The target was a TetR/AcrR family transcriptional regulator from the Terrabacteria group: MAPRKYTMDKRKAAVEETRRRIVEATLSLHVEKGAFGTSWQDIAHRADVSVGTVYKHFPSLDELVPACGELVFAISRPPSLEDAPRVFAGAGSLEERLGRLVSEFYDFYERGEPYLEIDHQERKLPAVQEWEAYMRATREGFAREALRALEPDEGTVRVLSALIDLPLFKSFRLHDVGKAEAEKIVRSMLVCWIGGTRGGR

The starting nanobody, numbered sequentially along its chain, was: QVQLQESGGGLVQPGGSLRLSCAASGDISSIFRMGWYRQSPGKQRELVATIFSSGGTSHVYSVKGRFTISRENAKNAWYLQMNSLKPEDTGVYYCHAILKTGFESWGQGTQVTVSS

All structures and binding effects here, however plausible, were computed rather than measured.

The first mutant combined F52Y in the binder's CDR2 with G102R in CDR3. The starting design had no reliable pose, so neither old residue had assignable contacts. The pair was predicted to make a poorer binder and was dropped. The mutant could not be placed reliably either, leaving no structural explanation.

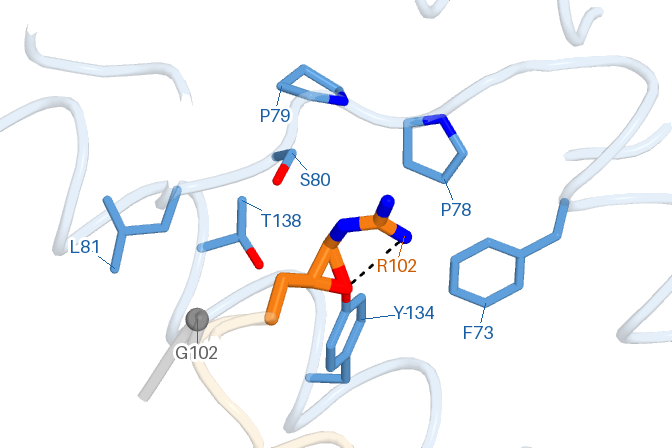
G102R near target S80, L81 and Y134, with the old binder laid onto the new pose (old side chain gray, new orange, target blue). Throughout, dashed lines are the polar contacts of just the one model drawn; the text counts only contacts that most of the models share.

Next came F32L and R33K in CDR1, again at residues without known partners. The computed verdict against the starting design was detrimental. The pose stayed uncertain, and neither replacement could be singled out.

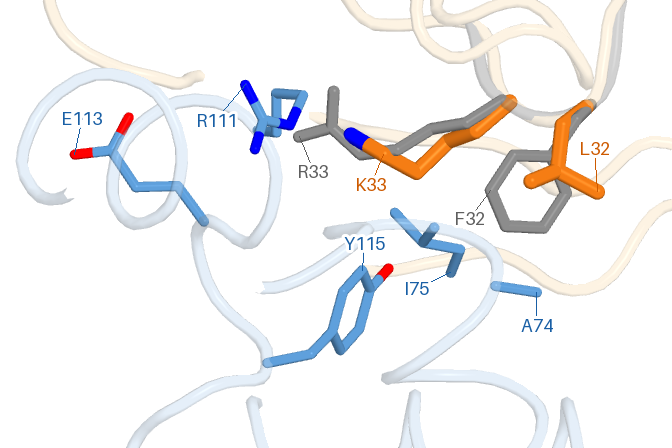
F32L and R33K near target A74, I75 and E113, with the old binder laid onto the new pose.

S54G and S58F replaced two CDR2 serines whose contacts were likewise undefined. The pair was predicted to enhance affinity and became the running best. A credible pose emerged, with binder F58 lying against target P66, A67 and E70, while G54 made no consistent contact. The ring probably helped seat the binder on that helix, though the replacements were not tested separately.

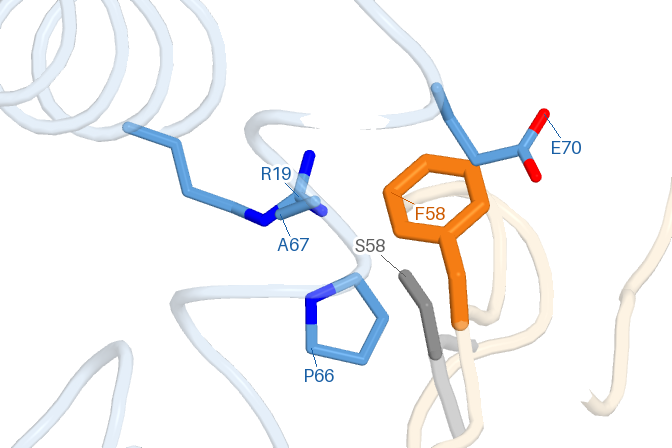
S58F with target R19, P66, A67 and E70.

T57M and F58R changed that ring and its neighbor, a threonine that grazed target D62 and P66. The modelled hold was far looser than the running best's. The pose became uncertain again, plausibly because a flexible, charged arginine could not reproduce the ring's packing.

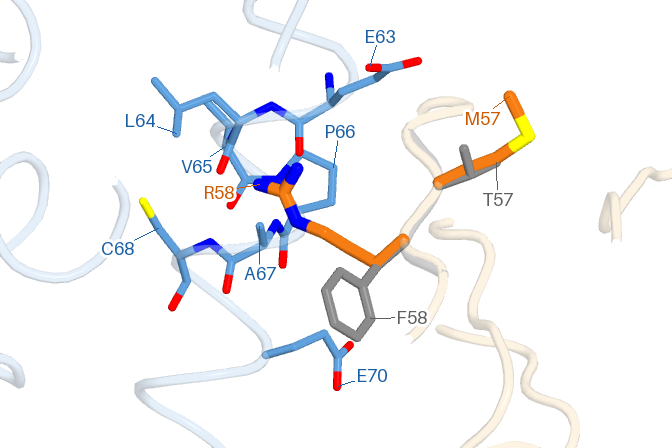
T57M and F58R near target E63, P66, A67 and E70, with the mutant laid onto the earlier pose.

G54A was paired with L99Y in CDR3. The glycine had no steady partner, and the leucine only brushed target Y134. This mutant was expected to bind far more avidly, and both replacements were kept. Binder A54 rested on target A127 and made a backbone hydrogen bond to E130, while Y99 still only brushed Y134. Binder F32 also gained packing on target W131, and binder Y61 left target K12. The contacts suggested alanine as the main contributor without isolating it.

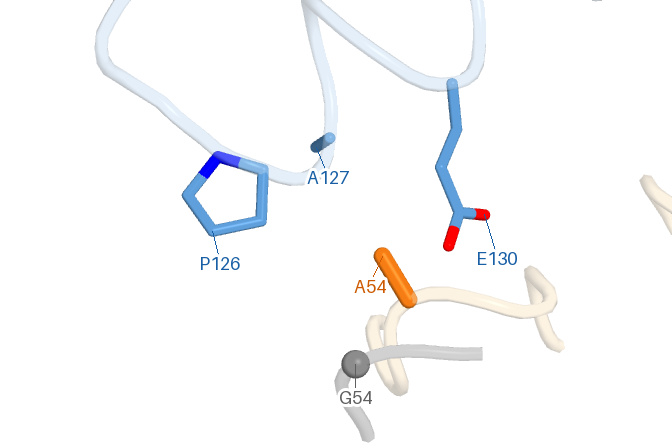
G54A with target P126, A127 and E130.

F103R replaced a CDR3 ring that lay against target L81 and E82. It was predicted to leave a far poorer binder. The arginine still touched L81 and formed a salt bridge with E82, but that charge pair apparently could not repay the loss of aromatic packing.

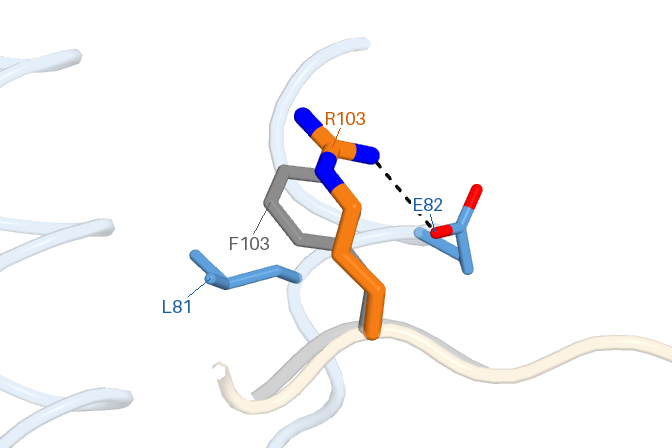
F103R with target L81 and E82.

F58L and E104L altered the ring on target P66, A67 and E70, and a glutamate that hydrogen-bonded to target S80 and leaned on S80 and E82. The computed verdict was strongly detrimental. No dependable pose remained, and the loss of either the ring or the polar contact could have been responsible.

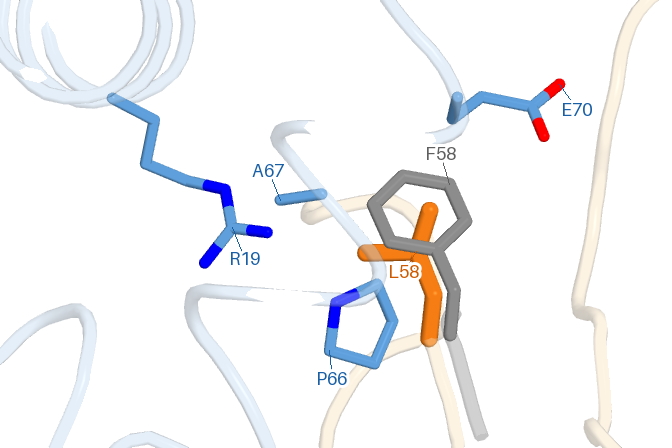
F58L with target R19, P66, A67 and E70.

A54S and F58T changed the alanine on target A127 and the same ring over P66. Together they were predicted to reduce affinity sharply. The binder again lacked a settled pose, perhaps because small hydroxyl-bearing side chains suited these nonpolar contacts poorly.

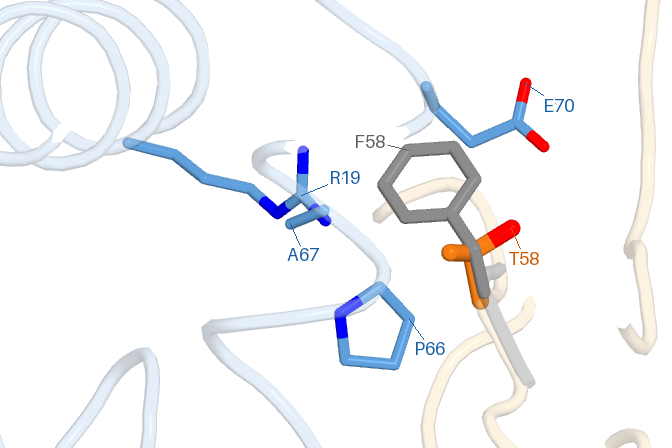
F58T with target R19, P66, A67 and E70.

F52Y returned, now with E104Q. Binder F52 had rested on target E70 and F73, and E104 on S80 and E82. The modelled hold was firmer, making this the running best. The tyrosine hydrogen-bonded to target E70, while the glutamine stayed against S80, adding a backbone hydrogen bond to E82 and a hydrogen bond to Y134. These bonds may have outweighed two losses, binder F32's contact with target F73 and binder A54's bond to target E130.

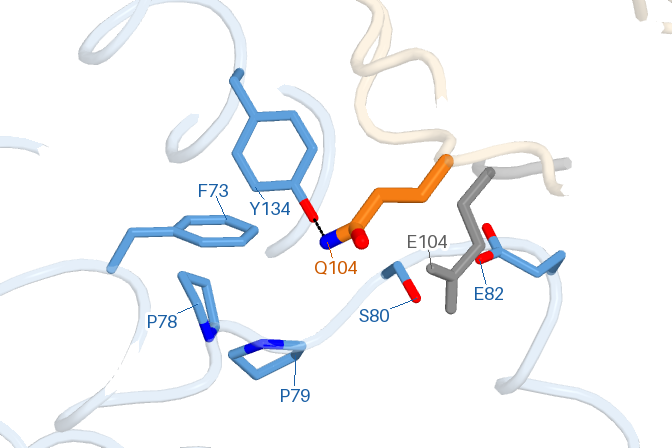
E104Q with target S80, E82 and Y134.

F103L put a smaller hydrophobic group in place of the ring on target L81 and E82. The mutant was expected to bind less avidly than the running best. Leucine retained only L81, and binder Q104 lost its packing on target S80, although binder F32 regained target F73. Hydrophobicity alone seemed insufficient without the ring's breadth.

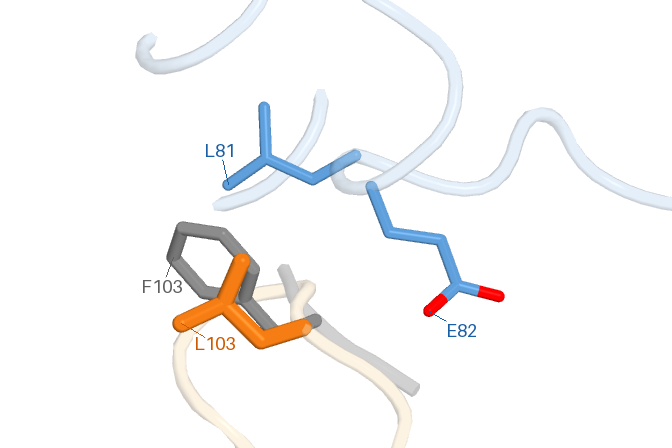
F103L with target L81 and E82.

R33P and F103R removed that same ring together with a CDR1 arginine that formed a salt bridge with target E70 and lay on F73. The prediction was a far poorer binder. No trustworthy pose survived. F103R had already been costly alone, so the proline's share was unclear.

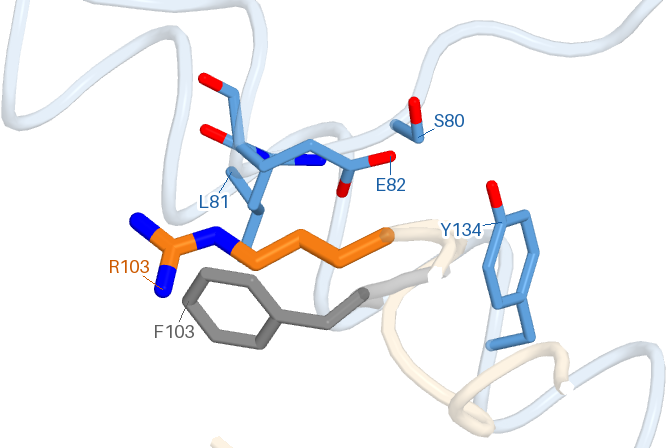
F103R near target S80, L81, E82 and Y134, with the mutant laid onto the earlier pose.

R33M with F103R changed the same two residues and their contacts. The computed verdict was again strongly detrimental. The methionine only skimmed target E70 and F73, while the new arginine lay against L81 and E82. Losing both the E70 salt bridge and the ring was the likely cost.

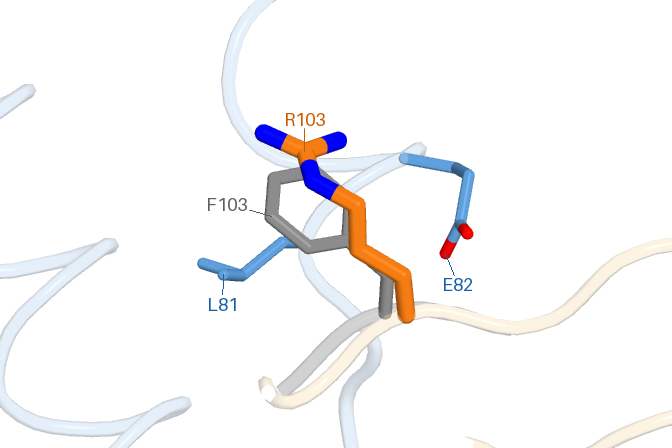
F103R with target L81 and E82.

T57I replaced the threonine that lightly touched target P66. It was predicted to enhance affinity and was carried forward. Isoleucine hardly touched P66 either, so its own contacts did not explain the gain. The effect may have been indirect, since binder Y52 traded its bond to target E70 for packing on A127 and W131 and a hydrogen bond to W131.

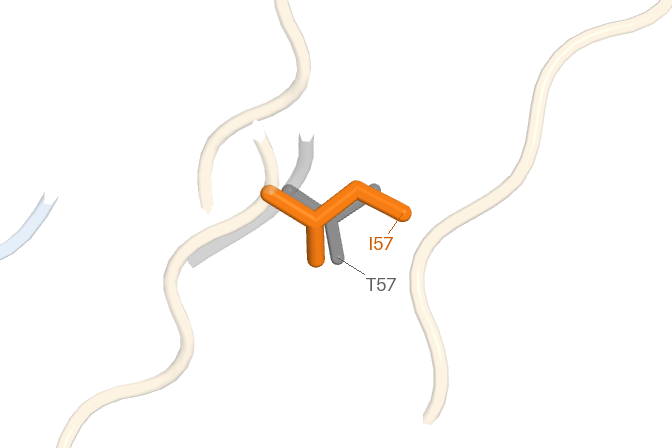
T57I, with no target residue close enough to be drawn.

F32E replaced a CDR1 ring nestled against target E130, W131 and Y134. Judged against the running best, the modelled hold was far looser. The glutamate kept only E130, placing like charges together, and binder Y52 reverted from target A127 and W131 to E70. Repulsion probably compounded the lost aromatic packing.

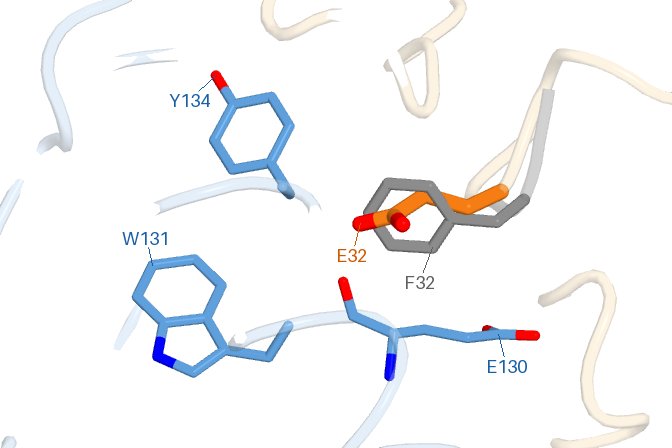
F32E with target E130, W131 and Y134.

I57F and G102S changed the isoleucine beside target P66 and a glycine bonded backbone to backbone with target L81. The mutant was expected to bind far less avidly. Yet the phenylalanine gained a backbone bond with target D62 and packing on E63, and the serine kept the L81 bond while adding contacts with S80, Y134 and T138. Those gains did not explain the result. The extra bulk may have shifted the binder, whose Y52 again left target A127 and W131.

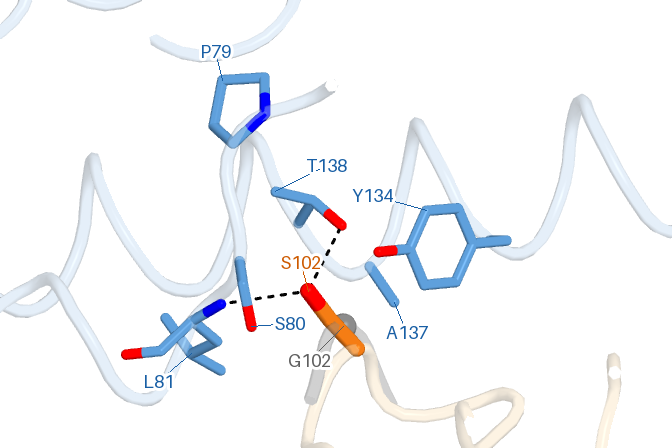
G102S with target S80, L81, Y134 and T138.

R33W exchanged the arginine on target E70 and F73 for a large aromatic group. It was predicted to leave a far poorer binder. Tryptophan spread over target G69, E70, F73 and W131, but the salt bridge vanished, as did the hydrogen bonds from binder T50 to E70 and binder Y52 to W131. Broader packing apparently could not replace those polar interactions.

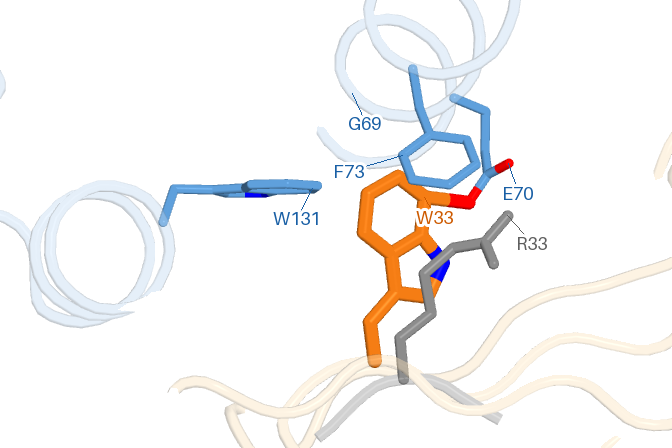
R33W with target G69, E70, F73 and W131.

R33M, now alone, replaced the same salt-bridging arginine. The computed verdict was strongly detrimental. Methionine preserved the contact with target F73 but not the pairing with E70, which pointed to the charged group as important. Binder Y52 also left target W131, and a new salt bridge from binder K100 to target E130 did not compensate.

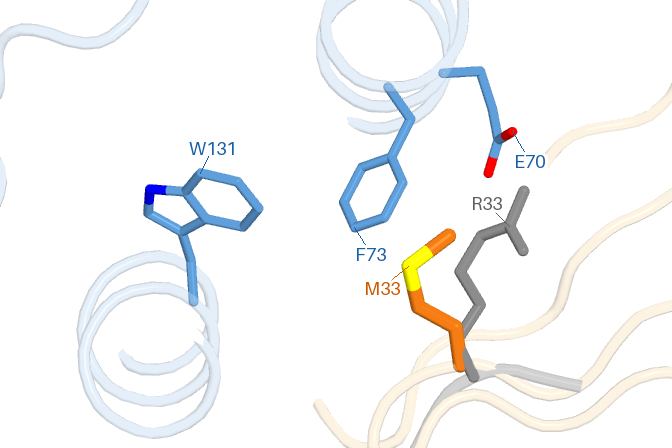
R33M with target E70, F73 and W131.

R33P and F58N replaced both that arginine and the ring on target P66, A67 and E70. The pair was predicted to reduce affinity greatly. Proline made no lasting contact, while asparagine touched A67 and hydrogen-bonded to target R19. Binder Y52 lost target W131, and binder Y61 lost R19. Stripping two partners from E70 probably contributed.

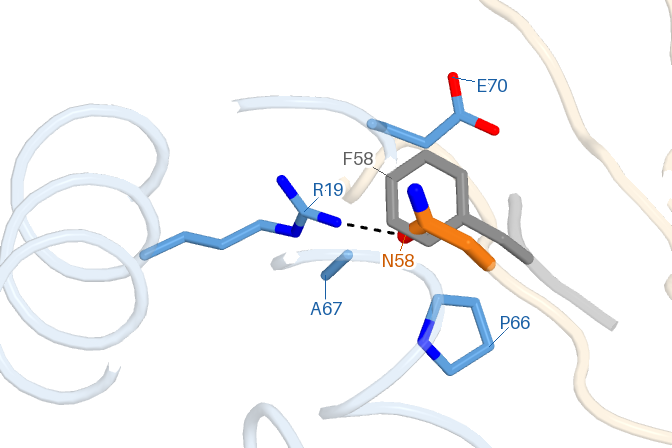
F58N with target R19, P66, A67 and E70.

The best design overall was the one established by T57I, predicted to bind far better than the start and with a confidently modelled interface. It carried F52Y, S54A, T57I, S58F, L99Y and E104Q: QVQLQESGGGLVQPGGSLRLSCAASGDISSIFRMGWYRQSPGKQRELVATIYSAGGIFHVYSVKGRFTISRENAKNAWYLQMNSLKPEDTGVYYCHAIYKTGFQSWGQGTQVTVSS

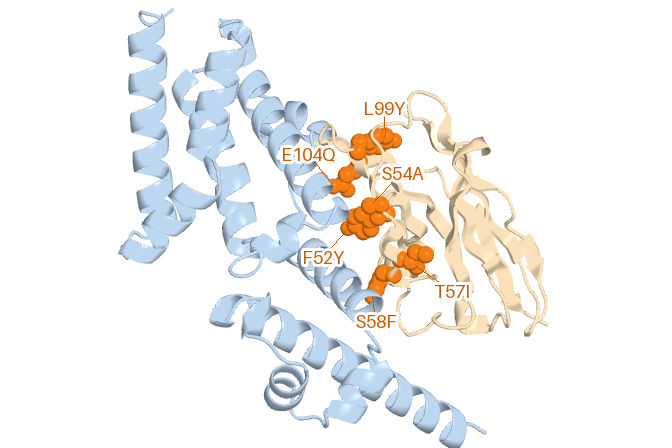
The final complex, with the target pale blue, the binder pale orange and side chains that differ from the start as orange spheres.

For this target, the predictions favored aromatic packing around a charge pair. Binder R33 supplied the salt bridge to target E70, supported by a hydrogen bond from binder T50. Phenylalanine was preferred at binder position 32 against target W131 and Y134, at 103 against L81 and E82, and at 58 against P66 and A67, although 58 was never varied alone. Isoleucine was favored over threonine at 57. Paired replacements supported a small alanine at 54, tyrosine at 52 reaching target W131, and glutamine at 104 bonding to E82 and Y134. They also suggested keeping glycine at 102 against the backbone of target L81.

The predictions disfavored neutral residues at binder position 33, an acid at 32 beside target E130, and trading those three phenylalanines for smaller or charged side chains. Extra contacts alone did not ensure better predicted binding, particularly when they came at the expense of existing ones.